Interviewer: A tryptophan sits on a loop of our target, a single-strand DNA-binding protein from Thermomonosporaceae, and a helical minibinder of 68 residues is modelled against it.

The target is: MDEALTTVVGWVAKRPMLTVTRNGIPFLALRVGVTPARFDRTTGRWESGQPTFLGVTCWRALAENVHASDLVPGTPVIVQGRLRVRDYERDGEHRVSVDIEALAIGPDLNRGTARFHRATRTSAPSPTTPLEPTPAPLPPGHGQFPNAA

The starting binder is: SSLLYELVENFIEFLATSNLSAEEIRERASNYIDFLEDMLSKFYSEEDMESVKNIVRKAAEEVIKERQ

A model of the two together, with the target as the first chain:
């Protein structure tokens, strides 16, 4: 399966959730809302689509840094990563999810300001049990999924 | 429920489960209200927007009160 490298501009829709897999690998899932970027020149208006959502997954140091960052709901972000498209069924209907395995995430400074703190690389364990592990619904194709559920 | 109200519920859950001071809760709520106006208001009616802003304001004060 070919994979696309993509960049999206959006905002954090829900509190990011950090987990640790059975193999001790940090994993973080967040959901990013994307507003339509395209201006419809025939109407002089933005295209009428409602915001859409992408699942974003982060691994290892990126997961820990995102968890330690102040990326609360509503935070504008830019995400670069590998695009994953997955077919599934819900409520008897065929649906498609679009997910990104993140390579990088940052605050969108077109929307505000941020203060950067250099990470001390993680040699400390994650907090003991702040959250229940949640498996990310990742599309097949790149091999490993977190197997924490 | 509509998407707008679901997003607001996610924010309220964040406030309720976070370890923030009263001042931080008020600041986060104010910033979230700005986000709603800046990023979402063009997709929703003024009535819905005012309703969810009020829900955020009331929820922030309720969380602060419950921690006292």
């Amino acid at each position: 399966m070919d994979e696309a490298l993509t960049t999206v501009v959006g905002w954090v829709a829900k509190r990011p959730m950090l987990t640790v897999t059975r193999n001790g690998i940090p994993f973080l899932a967040l959901r990013v809302g994307v507003t339509p970027a395209r201006f419809d020149r025939t109407t002089g208006r933005w295209e009428s689509g409602q915001p859409t959502f992408l699942g974003v997954t982060c691994w290892r140091a990126l997961a820990e840094n995102v968890h330690a960052s102040d990326l609360v709901p509503g935070t504008p972000v830019i995400v670069q990563g590998r695009l994953r498209v997955r077919d599934y069924e819900r409520d008897g209907e065929h649906r498609v999810s679009v997910d990104i395995e993140a390579l990088a995430i940052g605050p969108d400074l077109n929307r505000g300001t941020a203060r950067f703190h250099r990470a001390t690389r993680t040699s400390a364990p994650s907090p003991t049990t702040p959250l229940e592990p949640t498996p990310a619904p990742l599309p097949p194709g790149h091999g490993q999924f977190p197997n924490a559920a | 429920s509509s998407l707008l109200y679901e997003l607001v519920e996610n924010f309220i859950e964040f406030l309720a489960t976070s370890n923030l001071s009263a001042e931080e809760i008020r600041e986060r709520a104010s910033n979230y209200i700005d986000f709603l106006e800046d990023m979402l208001s063009k997709f929703y009616s003024e009535e819905d927007m005012e309703s969810v802003k009020n829900i955020v304001r009331k929820a922030a004060e309720e969380v602060i009160k419950e921690r006292q």

How do they meet?

Designer: Nothing here has been made or tested, so structures and binding effects alike are predictions. The binder's first helix lies along target W11, A13, K14, R15 and F53. Its second also reaches W11, along with target P51, P73 and G74.

Interviewer: Is complex formation favoured or disfavoured by changing the binder with M39P and F43Y?

Designer: Disfavoured, in the prediction. In the second helix, M39 rests on target R111 and F43 on target T35 and P51, but the mutant has no reliable placement. Proline may disrupt the helix, though the two changes aren't separated.

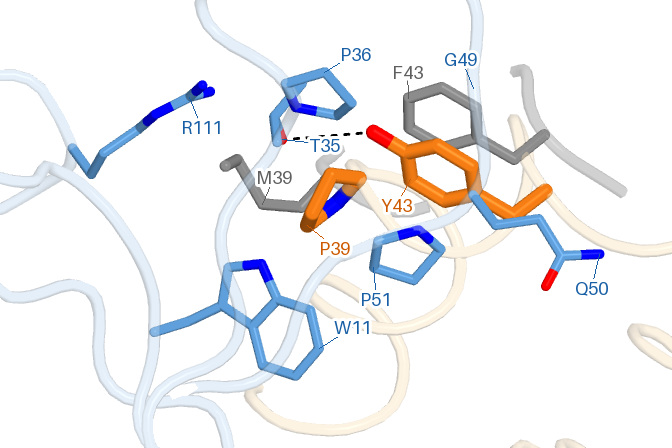
M39P and F43Y near target T35, P51 and R111, with old side chains gray, new ones orange and target residues blue. These views use one predicted model apiece and draw its polar contacts as dashes; a bond that most other predictions lack is treated as absent in the text.

Interviewer: Does F43W weaken the interaction?

Designer: No, the modelled interaction is essentially unaffected. The larger ring keeps target P51 and trades T35 for G49 and Q50, so this loop seems to accommodate either aromatic. F43 stays.

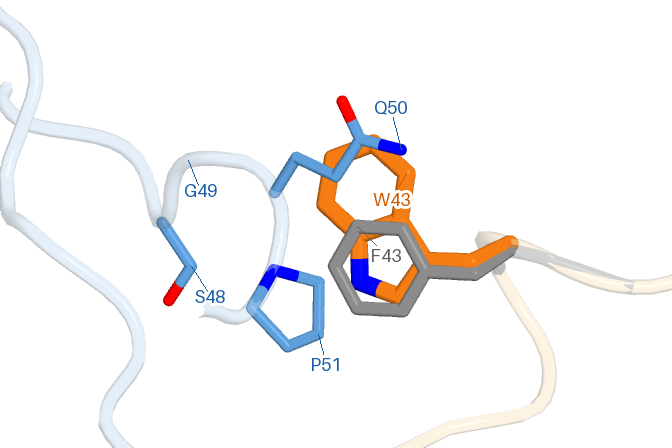
F43W beside target G49, Q50 and P51, with the old binder laid onto the new pose.

Interviewer: Do N10D and F43M impair binding?

Designer: Yes, predicted binding is badly impaired. N10, in the first helix, hydrogen-bonds to the backbone of target A13 and touches K14, whereas the mutant cannot be placed with confidence. Losing either the amide's hydrogen-bond donor or the ring at 43 could be responsible.

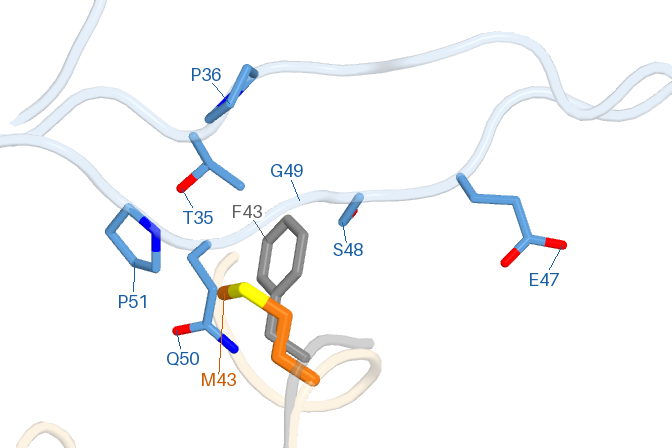
F43M among target T35, G49, Q50 and P51.

Interviewer: How does Y32I stack up against the running best?

Designer: Behind it, as computed. This second-helix tyrosine lies against target P73 and G74, and with isoleucine no dependable pose emerges. A flat ring probably covers proline and glycine better than a branched chain does.

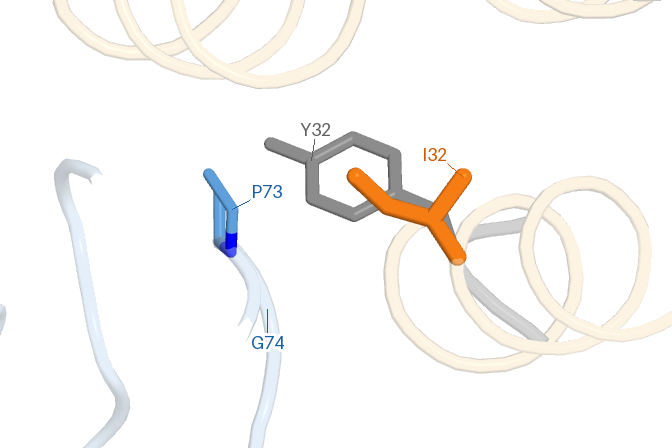
Y32I beside target P73 and G74.

Interviewer: Is complex formation favoured or disfavoured by L3V?

Designer: Favoured, by prediction, and this mutant becomes the running best. Early in the first helix, valine touches target P51 and F53 just as leucine does. Binder E6 gains target F145, while binder F11 and F43 lose P73 and P51 respectively. These contacts don't readily explain the gain.

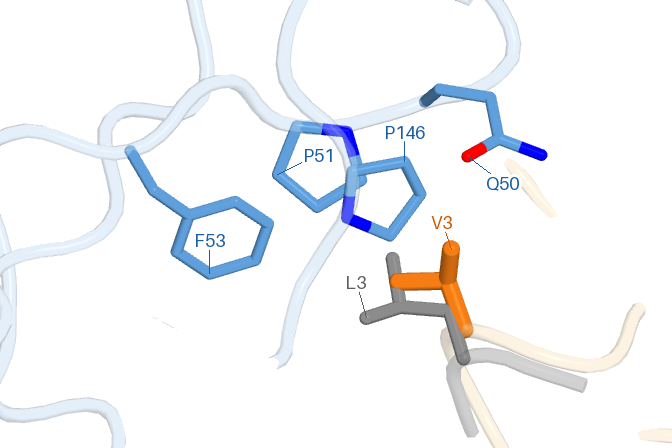
L3V near target Q50, P51 and F53.

Interviewer: Do L40R and Y44N weaken the interaction?

Designer: Yes, they are expected to. L40, in the second helix, grazes target W11, T35 and P51, and Y44, in the following loop, grazes G49 through P51. Neither replacement holds a contact, perhaps because such polar groups suit this largely nonpolar patch poorly.

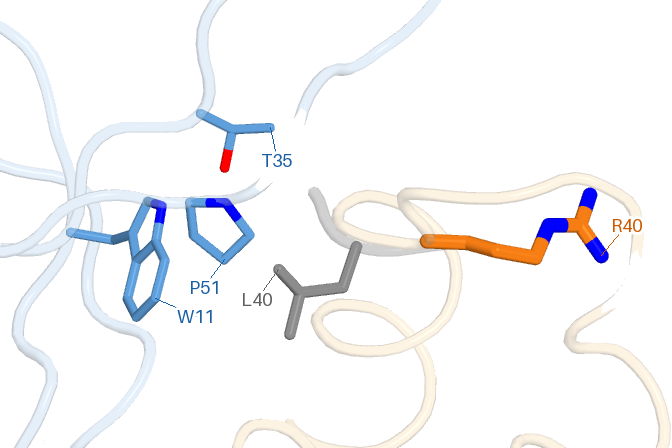
L40R near target W11, T35 and P51.

Interviewer: Do N10H and K42Y impair binding?

Designer: Yes, computed binding suffers. Histidine keeps target K14 but loses F145. In the second helix, tyrosine rests on target S48, where lysine only brushes A37. That added contact doesn't rescue the pair, and neither change can be blamed alone.

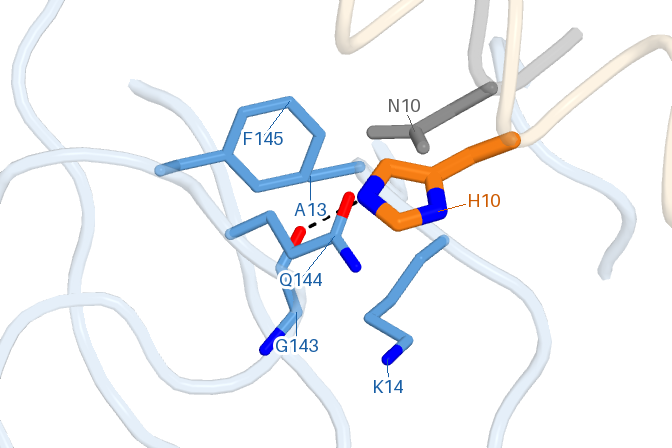
N10H near target A13, K14 and F145.

Interviewer: How does L7K with F14E compare with the running best?

Designer: Far behind in predicted binding, with no trustworthy pose. From the first helix, L7 contacts target W11, A13, F53 and F145, and F14 contacts target R15, V72 and P73. Burying charges on these mostly hydrophobic surfaces is probably costly.

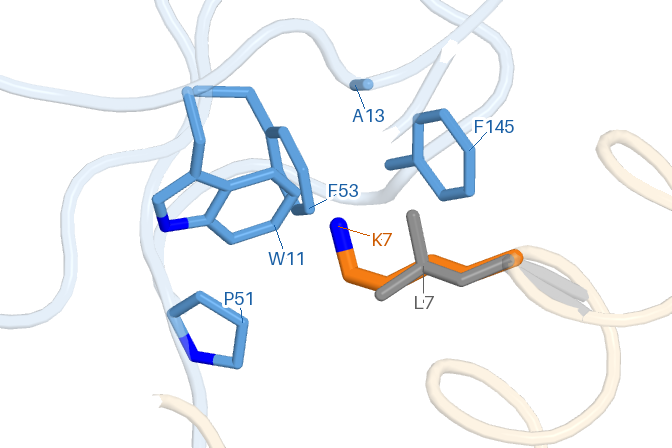
L7K near target W11, A13 and F53, with the mutant laid onto the earlier design's pose.

Interviewer: Does L40F favour or disfavour the complex?

Designer: It disfavours it in the prediction. Phenylalanine presses on target W11 and P51, which leucine only skims, but binder M39 loses target R111 and F43 swaps target T35 for Q50. The ring may be displacing its neighbours.

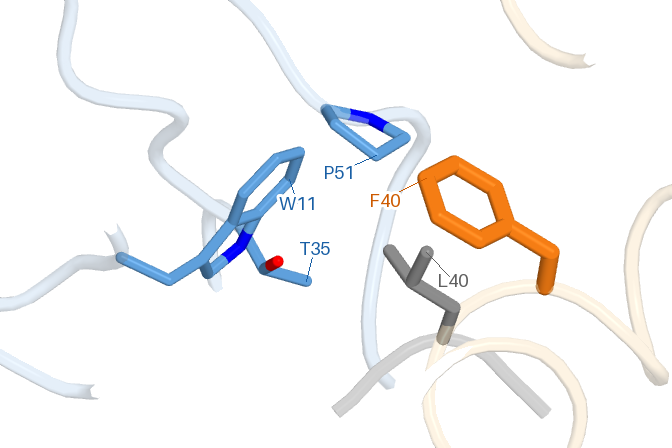
L40F beside target W11, T35 and P51.

Interviewer: Do S1T and F35Y weaken the interaction?

Designer: Yes, the modelled interaction weakens sharply, and the pose becomes uncertain. S1, at the binder's tip, has no lasting contact, while F35 in the second helix sits on target W11 and G74. I suspect the added hydroxyl fits badly there, but that change isn't isolated.

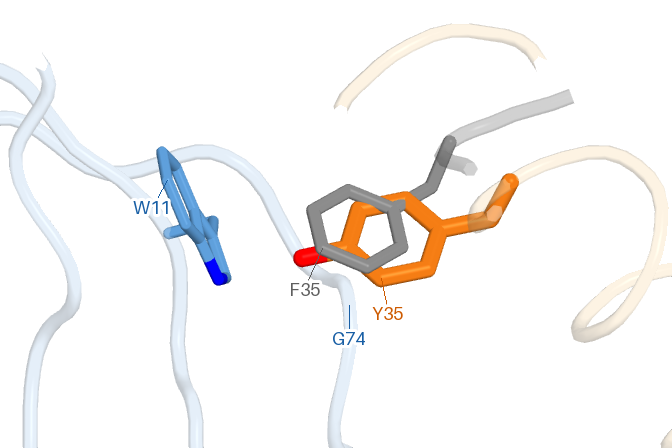
F35Y beside target W11 and G74.

Interviewer: Do N10W and F14Y impair binding?

Designer: No, they improve predicted binding, and both join the running best. Where asparagine touches target K14 and F145, tryptophan spans A13, K14, R31 and F53. Tyrosine keeps target R15, V72 and P73, and binder F11 regains P73, while binder E6 and L7 leave F145. A broad ring against the long lysine and arginine side chains plausibly helps, though the credit belongs to the pair.

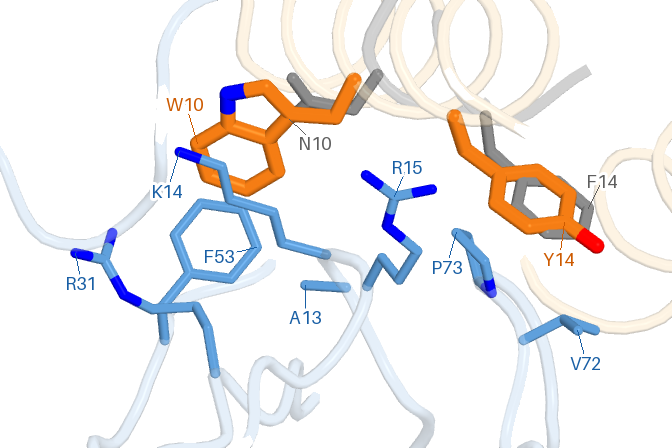
N10W and F14Y among target A13, K14, R15, R31, F53, V72 and P73.

Interviewer: How does L7M with F35V stack up?

Designer: Behind the running best, as modelled. Methionine keeps target W11 and F53 but loses A13, and valine keeps G74 but loses W11. Poorer coverage around that tryptophan may be the cost.

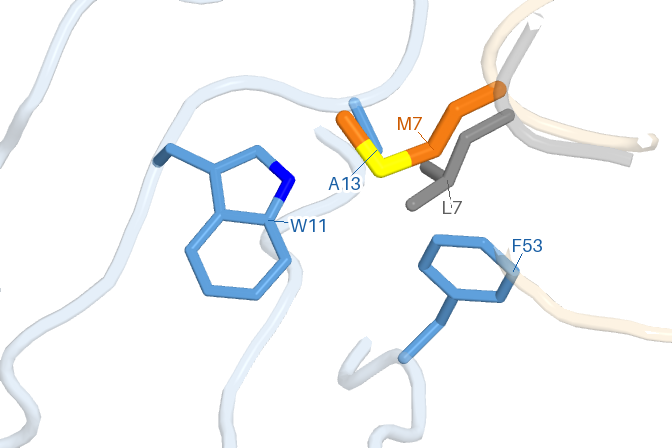
L7M near target W11, A13 and F53.

Interviewer: Is complex formation favoured or disfavoured by V3L with R28I?

Designer: Neither; it is predicted to be about the same, so we keep neither change. Leucine touches target P51 and F53, as valine does. In the second helix, R28's salt bridge to target D70 gives way to isoleucine against V72, while binder Y14 gains a hydrogen bond to D70. Some second-helix contacts also drop away, so gains and losses may cancel.

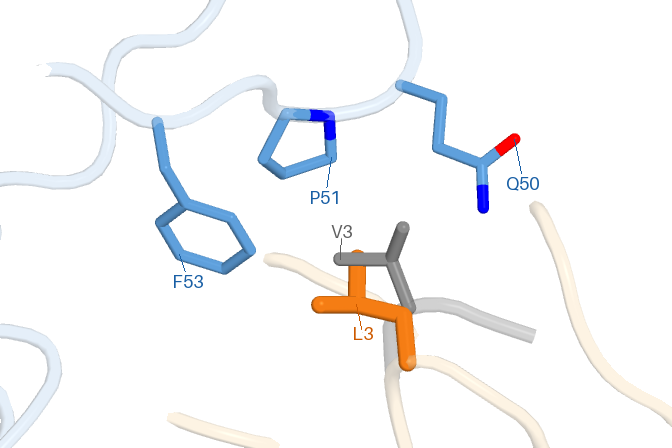
V3L near target Q50, P51 and F53.

Interviewer: Do V3A and D38E weaken the interaction?

Designer: No, the computed interaction hardly moves, and the running best stands. Alanine keeps target F53 and gives up P51. Glutamate, in the second helix, just reaches target R111, where aspartate has no stable partner. Position 3 seems to need little bulk.

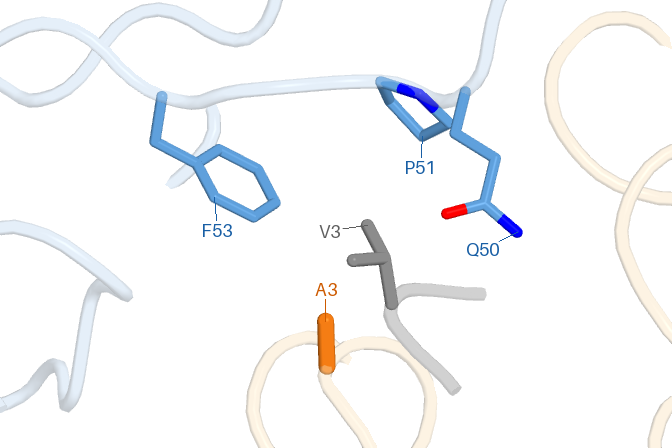
V3A near target Q50, P51 and F53.

Interviewer: Does V3A with L7A impair binding?

Designer: No, predicted binding improves, and both changes carry forward. A3 again keeps only target F53, and A7 keeps W11 and F53 while losing A13. Binder E6 now meets F53, and the backbone of F43 hydrogen-bonds to target Q50. Smaller side chains may let the binder settle more snugly. The previous mutant points toward L7A, though it doesn't cleanly isolate it.

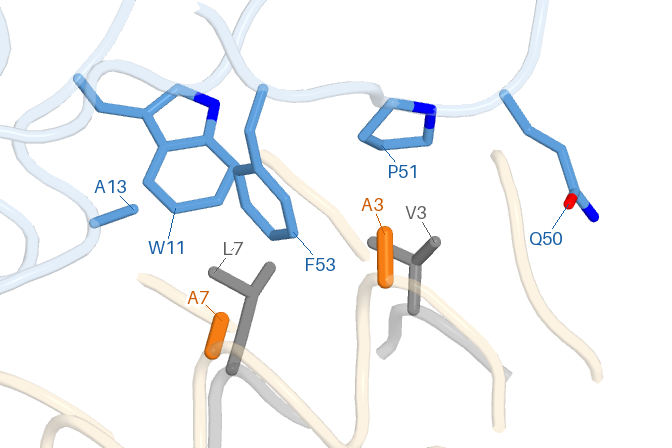
V3A and L7A near target W11, A13, P51 and F53.

Interviewer: Where does A3G with L40M stand against the running best?

Designer: Behind it, by prediction. Glycine scarcely reaches target F53, while methionine keeps leucine's contacts with W11 and P51. Binder E6, A7 and Y44 lose target F53, W11 and P51 respectively. Glycine may loosen the first helix, but methionine could contribute too.

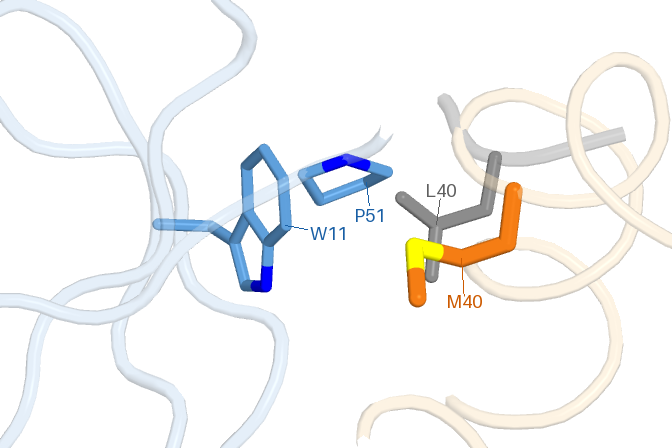
L40M beside target W11 and P51.

Interviewer: Is the complex favoured or disfavoured by W10F?

Designer: Neither, as computed. Phenylalanine reaches the same target residues, A13, K14, R31 and F53, suggesting that a smaller aromatic is enough. W10 stays.

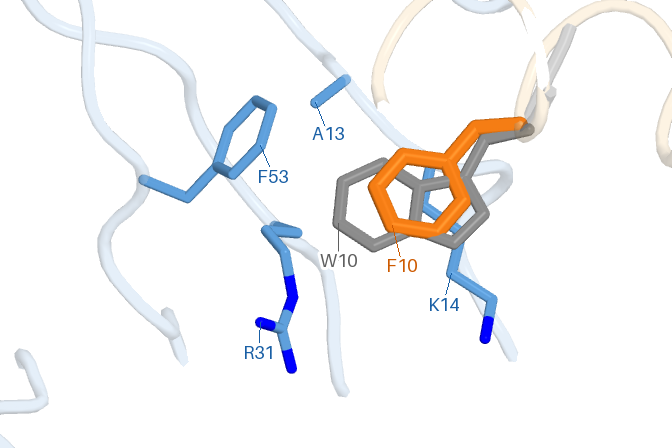
W10F among target A13, K14, R31 and F53.

Interviewer: Which design comes out best overall?

Designer: The one carrying L3A, L7A, N10W and F14Y. It is predicted to bind far better than the start, with a confidently modelled interface.

Its sequence is: SSALYEAVEWFIEYLATSNLSAEEIRERASNYIDFLEDMLSKFYSEEDMESVKNIVRKAAEEVIKERQ

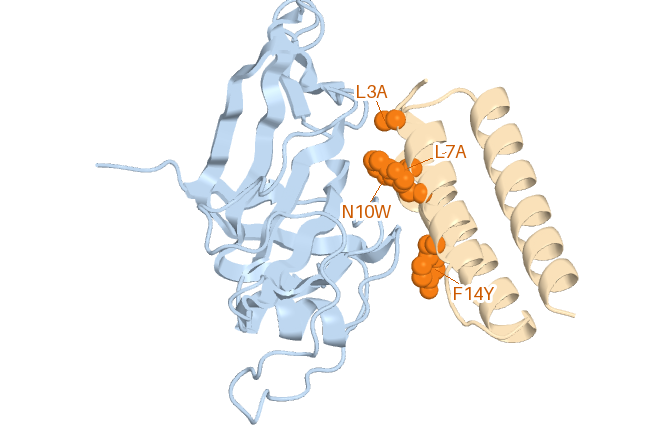
The whole final complex, with the target pale blue, the binder pale orange and side chains that differ from the start as orange spheres.

Interviewer: So what does this target want from a binder?

Designer: On the first helix, the predictions favour alanines at 3 and 7, facing the target's W11 and F53 patch. They also favour an aromatic at 10 across target A13, K14, R31 and F53, and another at 14 against R15, V72 and P73.

On the second helix, they favour keeping Y32 over target P73 and G74, F35 on W11 and G74, leucine at 40 beside W11 and P51, and phenylalanine or tryptophan at 43 along the P51 loop.

They argue against isoleucine at binder position 32 and phenylalanine at 40. Less certainly, since these changes come in pairs, they discourage charges at 7, 10, 14 and 40, tyrosine or valine at 35, and glycine at 3 or proline at 39 within the helices.